The target, acyl-coenzyme A thioesterase THEM4 from Candidatus Cloacimonadota, poses a mixed chemical problem. The site combines nonpolar side chains, exposed backbone and scattered charges around the end of a helix. A binder must cover the greasy parts while offering partners to the polar groups it buries.

Target sequence: MENKEYQKCFVCGKENPIGLKVDFSLDDSGNATAKLMIASDYEGYPGVVHGGIISTLLDEAMAKAVFALGKAAFTANMSLKYRRQLSSNTPVTLEGRITTDRGRFIKTAATIFDDDGIYAEAEALFVLPRK

Starting nanobody: QVQLQESGGGLVQPGGSLRLSCIASGRTSGLTWFGWFRQVPGKERTFVSGINEIIGELYYVNSVKGRFTISRDRAKNTVYLQMNSLKPEDTAVYYCAAFDEDDAYYYWGQGTQVTVSS

A model of the two together, with the target as the first chain:
């Protein structure tokens, strides 16, 4: 799969003019992590980050962990739990990890949190398509 | 089916450099990812760096970012890890790995020792 548009990823792409431009790092366990603040431009209710933006961030964190290990897999399903409302411009940490790798089927989890606790969490199944 | 052979390890002083090489042979057409892991005795093998050929991205763990550079010579079926500014905590056995998308399977080399001592 070859695509000039990888630099236009809505979450991490540097060339997406409306992108979130999240800078992911990998820890020694291969977990994807990022520190960020989400601008008020991405609110749903006044002062509160849109739940859809949070879901996009969680999905990308999980995808980064999968891609780092060589799998161009797609999100087949994702379930989210929203725990606390996230105010705009609040410093948070985003983390994604692989929980089970079964070749073509990869289970993942992600959280967005601060020192006081979790704002949201997700689990997902990624699938590596057959040729 | 696929064989991976590492080379380039050795003893080096802190601040020094080494270049690891890994030659892939056999049925290499399905290999879509190449990477390096390392292992300290008594601990689990940990990820260091990788190349995802499908999405065209390079990956580094934070502890090596800015010091290590992964690269590939496709004509030689070889992946390299240039290790600069080496530290004693980089001491480990380094393993080359490749992912075969067709088989959904990882192949591993036998490892090469890197020792950084003052």
């Amino acid at each position: 799969m070859e695509n000039k548009e990888y630099q236009k990823c809505f979450v991490c792409g540097k060339e997406n003019p409306i992108g979130l431009k999240v800078d992911f790092s990998l820890d020694d366990s291969g977990n994807a992590t990022a520190k960020l603040m989400i601008a008020s431009d991405y609110e749903g209710y006044p002062g509160v980050v849109h739940g859809g933006i949070i879901s996009t961030l969680l999905d990308e964190a999980m995808a980064k962990a999968v891609f780092a290990l060589g799998k161009a897999a797609f999100t087949a399903n994702m379930s989210l739990k929203y725990r606390r409302q996230l105010s705009s411009n609040t410093p948070v940490t985003l983390e994604g990890r692989i929980t089970t790798d079964r070749g073509r089927f990869i289970k993942t989890a992600a959280t967005i949190f601060d020192d006081d606790g979790i704002y949201a969490e997700a689990e997902a199944l990624f699938v590596l398509p057959r040729k | 089916q696929v064989q991976l052979q590492e080379s380039g390890g050795g003893l080096v002083q802190p601040g020094g450099s080494l270049r690891l090489s890994c030659i892939a042979s056999g049925r290499t057409s399905g290999l879509t990812w190449f990477g390096w892991f390392r292992q300290v005795p008594g601990k689990e093998r940990t990820f260091v760096s990788g190349i995802n050929e499908i999405i065209g991205e390079l990956y580094y763990v934070n502890s090596v970012k800015g010091r290590f550079t992964i690269s590939r010579d496709r004509a030689k079926n070889t992946v390299y890890l240039q290790m600069n500014s080496l530290k004693p905590e980089d001491t480990a056995v380094y393993y080359c790995a490749a992912f075969d998308e067709d088989d959904a399977y990882y192949y591993w080399g036998q490892g090469t020792q890197v020792t950084v001592s003052s």

Numbering runs sequentially along each chain, without an antibody numbering scheme. Every structure and binding outcome here comes from computation rather than experiment. Each round makes substitutions in the parent, the best nanobody so far, and is judged against it.

Q: Round 1 makes Y106W in CDR3, where the tyrosine hydrogen-bonds to the backbone of target L69 and rests against K71. Would this likely compromise the binder's hold?

A: Yes, the predicted hold is far weaker, and the parent stays. The variant has no reliable pose to inspect, but tryptophan is bulkier and lacks the hydroxyl that probably makes that bond.

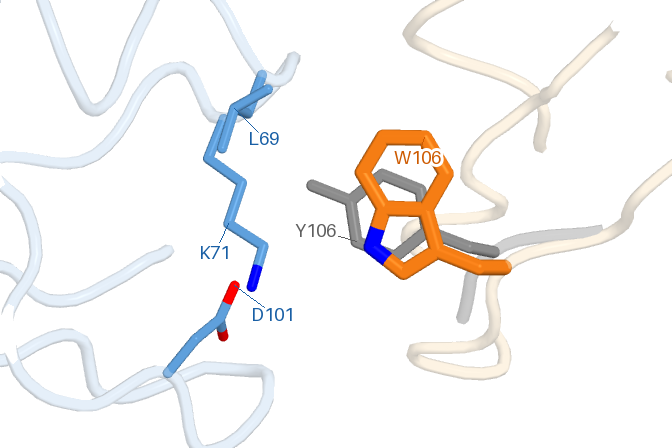
Y106W, overlaid on the parent's pose near target L69 and K71, with the old side chain gray, the new one orange and target residues blue. The close-ups each come from a single predicted structure, whose polar contacts are dashed; some don't hold up in repeat predictions, and the text doesn't count them.

Q: Round 2 makes I54V in CDR2, where the isoleucine leans on target A72. Would the variant be expected to bind better or worse than the parent?

A: Better, by prediction, and it becomes the parent. Valine still touches A72, so the contacts do not explain the gain. The shorter branched side chain may simply fit more easily.

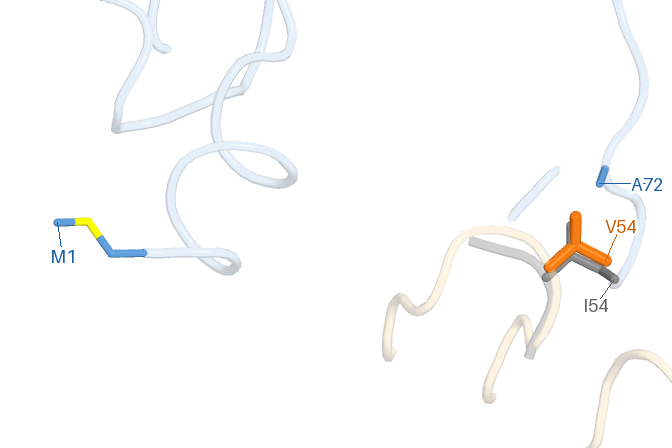
I54V beside target M1 and A72.

Q: Round 3 makes F99K in CDR3, replacing a ring that lies against target K71 and L128. Does this leave predicted binding unchanged?

A: No, predicted binding goes down, and the parent stays. The new lysine sits near target K71, and several other contacts rearrange. Trading nonpolar packing for repulsion between positive charges is the likely cost.

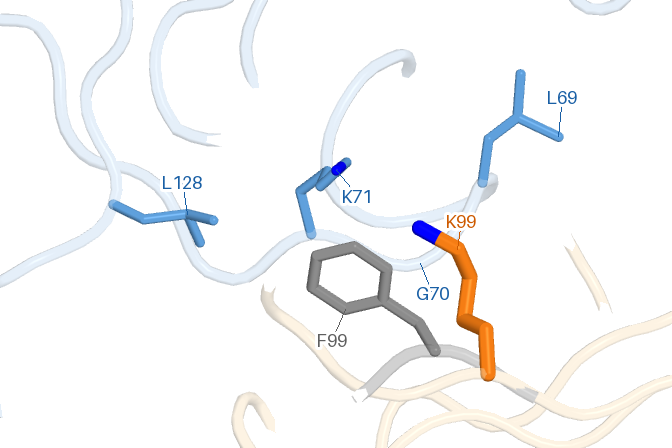
F99K with target L69, G70, K71 and L128.

Q: Round 4 makes E101K in CDR3. The glutamate touches target L128, and its backbone hydrogen-bonds to R104. Might this make the nanobody a weaker binder?

A: Yes, it is predicted to be weaker and is dropped. Lysine only grazes those two residues. A positive charge may be unwelcome in a region containing target R104 and K131.

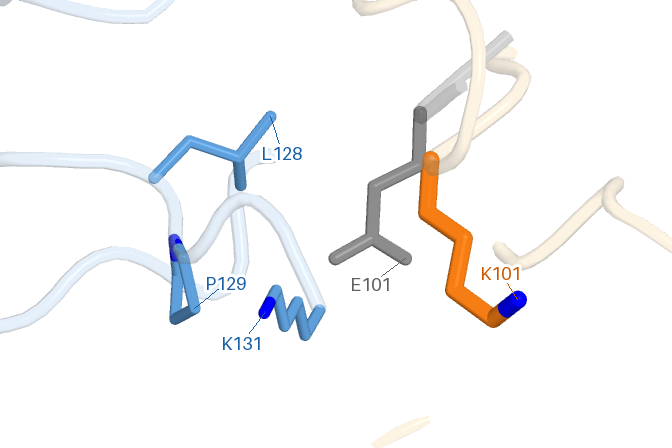
E101K near target L128, P129 and K131.

Q: Round 5 makes W33Q in CDR1. The tryptophan hydrogen-bonds to the backbone of target A68 and covers L69 and G70. Would the substitution likely loosen the binder's grip?

A: Yes, the computed loss is large, so the parent stands. No dependable pose emerges. Glutamine may give up the ring's packing while still crowding the helix end with a polar group.

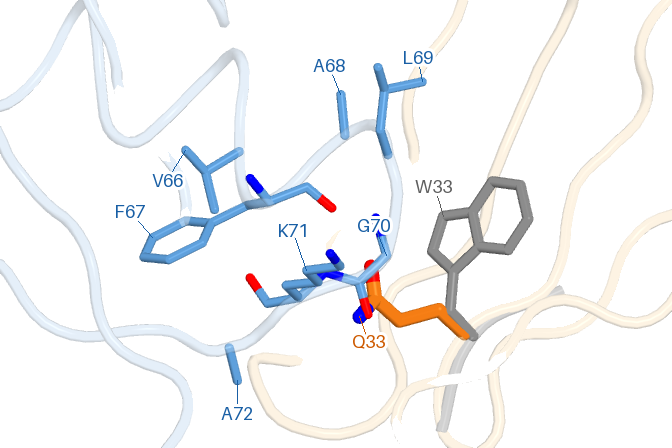
W33Q, overlaid on the parent's pose beside target A68, L69 and G70.

Q: Round 6 combines V54I and I55F in CDR2 with E101F in CDR3. The old residues touch target A72, F67, and L128 with R104, respectively. Would this variant be predicted to bind better or worse?

A: Far worse in the model, and none of the three is kept. Binder I54 has no stable contact, F55 stays on target F67, and F101 meets A72, L128 and P129. Binder N52 also loses its bond to the F67 backbone. Undoing round 2 may contribute, but the blame cannot be divided.

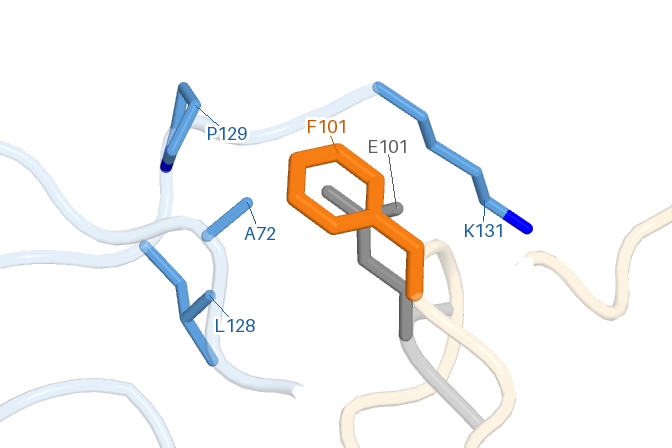
E101F with target A72, L128, P129 and K131.

Q: Round 7 makes W33G, removing the CDR1 ring that bonds to target A68 and covers L69 and G70. Is binding expected to stay unchanged?

A: No, predicted binding goes up, and this is the new parent. Glycine hardly reaches target G70, but binder N52 now packs there and hydrogen-bonds to the K71 backbone. Binder F47 shifts from target L69 to L26. Emptying the position may let neighbors settle against the helix end, which glutamine would still obstruct.

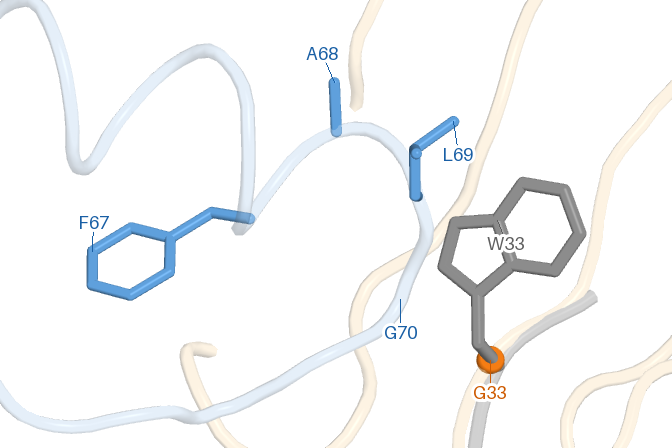
W33G beside target F67, A68, L69 and G70.

Q: Round 8 combines I51L and Y59R in CDR2 with D102N in CDR3. I51 brushes target G70, Y59 lies across L26, F67 and A68, and the D102 backbone bonds to R104. Could you tell me whether this weakens predicted binding?

A: It does, greatly, and the parent is retained. The model gives no trustworthy pose. Putting a charged arginine on a nonpolar patch is a plausible cause, although it is not tested alone.

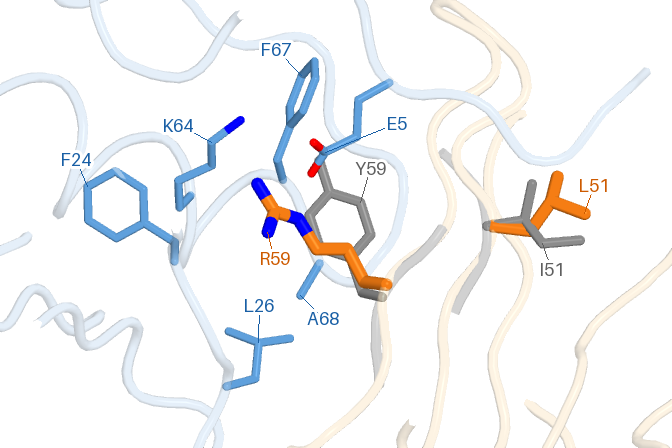
Y59R and I51L with target L26, K64, F67 and A68.

Q: Round 9 combines G56Q and Y59R in CDR2 with D103E in CDR3. G56 and D103 only skim target N3 and R104, respectively, while Y59 covers L26, F67 and A68. Would the hold likely suffer?

A: Yes, the modelled hold suffers badly, and the set is discarded. Again the pose is uncertain. Sharing Y59R with round 8 strengthens the suspicion against arginine there without proving it.

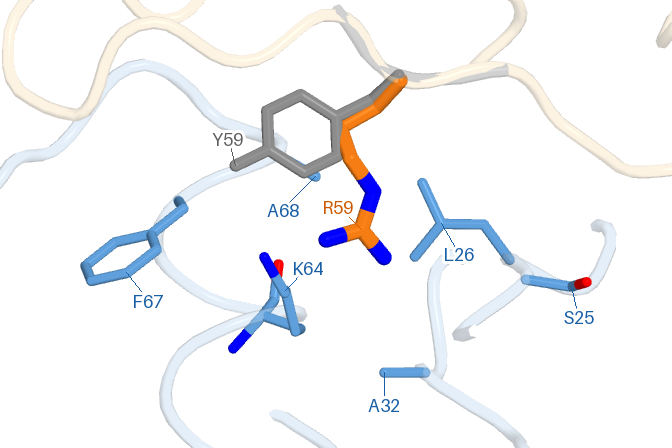
Y59R, overlaid on the parent's pose near target L26, K64, F67 and A68.

Q: Round 10 makes Y106W in the present parent, whose tyrosine bonds to the backbone of target L69 and contacts L69 and K71. Should we expect better or worse binding?

A: Worse, the prediction says, so tyrosine stays. Tryptophan still touches target L69 but loses both the hydrogen bond and the K71 contact. As in round 1, a larger ring seems a poor replacement for a well-placed hydroxyl.

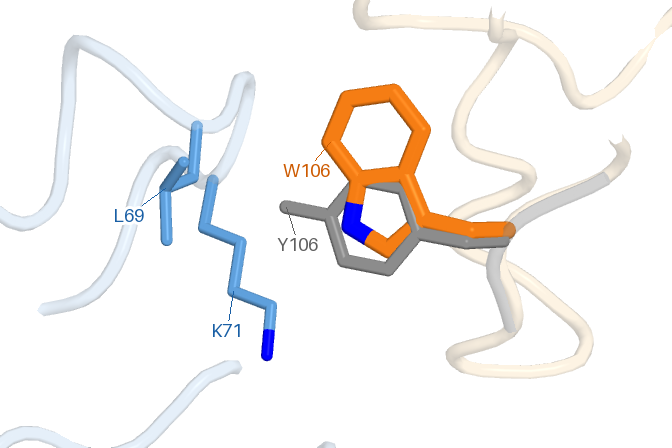
Y106W beside target L69 and K71.

Q: Round 11 combines N52M and G56Y in CDR2 with Y106I in CDR3. N52 touches target G70 and bonds to the backbones of F67 and K71, G56 grazes N3, and Y106 bonds to the L69 backbone and touches L69 and K71. Does computed binding remain the same?

A: No, computed binding drops steeply, and the parent remains. No credible pose results. Methionine and isoleucine cannot reproduce those hydrogen bonds, which may leave target backbone unsatisfied, though no single substitution can be blamed.

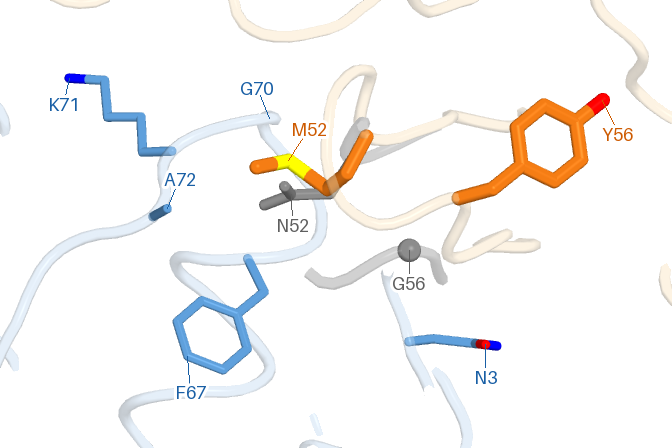
N52M and G56Y, overlaid on the parent's pose near target N3, F67, G70 and K71.

Q: Round 12 makes E101Q in CDR3, where the glutamate's backbone bonds to target R104. I wonder, is the result likely to be a weaker binder?

A: Not weaker, just about equivalent in prediction, and the parent is kept. Glutamine touches target A72 and hydrogen-bonds to its backbone, using an amide that can donate as well as accept. Elsewhere, binder I55 leaves A72 and D102 loses its bond to target R104, so gains and losses may cancel.

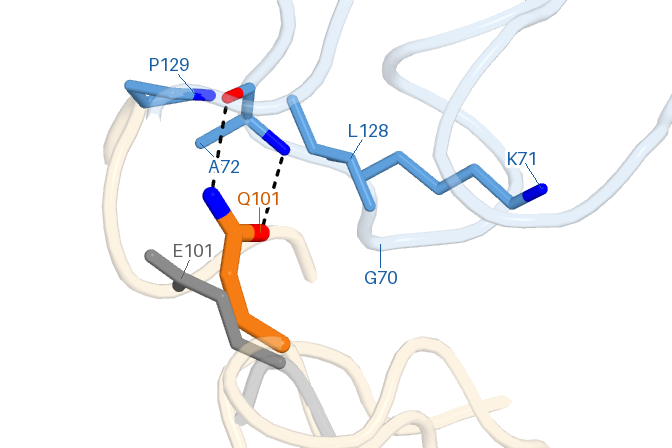
E101Q with target A72, L128 and P129.

Q: Round 13 makes T32S in CDR1, where the threonine has only a glancing contact with target G70. Would this likely compromise the hold?

A: Unlikely; the predicted hold is about the same, and threonine stays. Serine hydrogen-bonds to the backbone of target G70. One extra bond may add little if it merely replaces a bond to water.

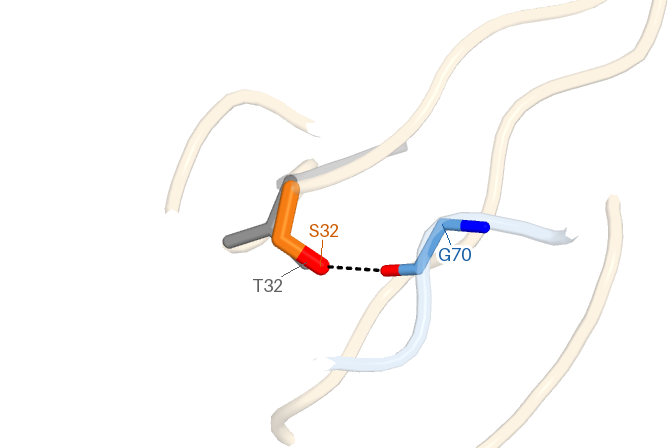
T32S beside target G70.

Q: Round 14 combines I55F and G56R in CDR2 with E101Q in CDR3. I55 contacts target Y6, F67 and A72, G56 skims N3, and the E101 backbone bonds to R104. Would the variant be expected to bind better or worse?

A: Better, as modelled, and all three enter the new parent. Binder F55 lies against target F67, A72 and F74. R56 rests on target Y6, and their backbones hydrogen-bond. Q101 bonds to the A72 backbone, touches A72 and L128, and keeps the link to R104. Binder E57 now sits near the like charge of target E60, and S63 loses its bond to target D28.

Broader aromatic packing and backbone pairing plausibly outweigh these costs. Since E101Q alone made little difference, the CDR2 changes probably matter, but neither is isolated.

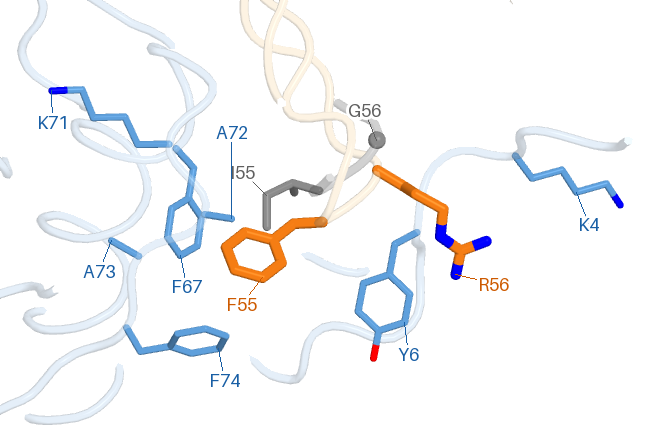
I55F and G56R with target Y6, F67, A72 and F74.

Q: Round 15 combines I51D, F55T and Y59W, all in CDR2. I51 brushes target G70, F55 covers F67, A72 and F74, and Y59 contacts L26, K64, F67 and A68. Is predicted binding left unchanged?

A: No, it is predicted to fall sharply, and the parent stands. Binder D51 makes no lasting contact, and T55 retains only target F67. W59 reaches target F24 and S25 but leaves F67, while binder R56 loses its backbone bond to target Y6. Thinner coverage around F67 may be responsible, though the three effects are entangled.

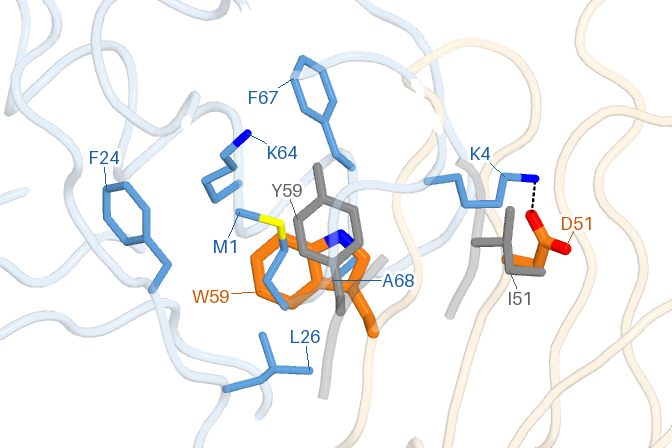
Y59W and I51D with target F24, L26, K64, F67 and A68.

Q: Round 16 makes Q101F in CDR3. The glutamine bonds to the backbone of target A72, touches A72 and L128, and links through its own backbone to R104. Might this give a weaker binder?

A: Yes, a far weaker one by prediction, and glutamine stays. Phenylalanine keeps the R104 bond and touches target L128 and P129, but loses A72. Binder F55 also leaves target F74, and R56 detaches from Y6. The ring seems to disturb the neighboring loop's fit, which could also have contributed in round 6.

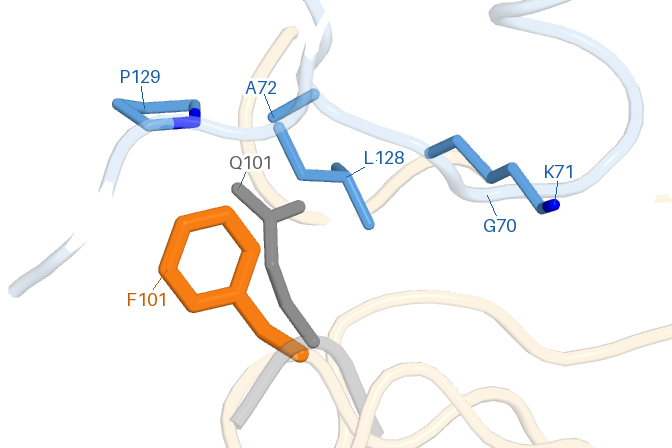
Q101F with target A72, L128 and P129.

The best design overall comes from round 14 and carries W33G, I54V, I55F, G56R and E101Q. It is predicted to bind far better than the starting nanobody, with a confidently modelled interface.

Final nanobody: QVQLQESGGGLVQPGGSLRLSCIASGRTSGLTGFGWFRQVPGKERTFVSGINEVFRELYYVNSVKGRFTISRDRAKNTVYLQMNSLKPEDTAVYYCAAFDQDDAYYYWGQGTQVTVSS

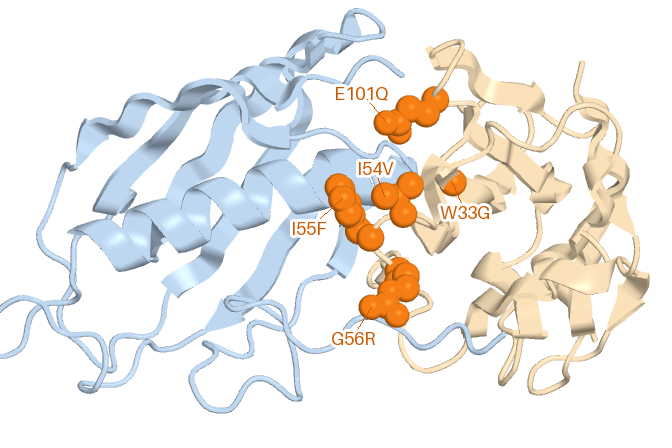
The final complex, with the target pale blue, the binder pale orange and side chains that differ from the start as orange spheres.

The predictions favor a binder that surrounds the helix end from target F67 to A72 with hydrogen-bonding partners. Binder N52 and Y106 supply these, joined by T32 and Q101, although glutamate at 101 does about as well when that position alone differs. Room matters too, with glycine preferred at binder position 33 and valine at 54.

The favored designs cover nonpolar surfaces with aromatic rings: binder Y59 on target L26, F67 and A68, F99 on K71 and L128, and F55 on F67, A72 and F74. F55 and R56, which pairs with target Y6, are supported only as part of a combination. Framework backbone bonds to target L26 and a salt bridge from binder E57 to target K64 also persist, but their value is untested.

The predictions argue against lysine at binder position 99 or 101, phenylalanine at 101, glutamine at 33 and tryptophan at 106. Less certainly, they discourage arginine at 59 and nonpolar replacements for the side chains that bond to the target's backbone.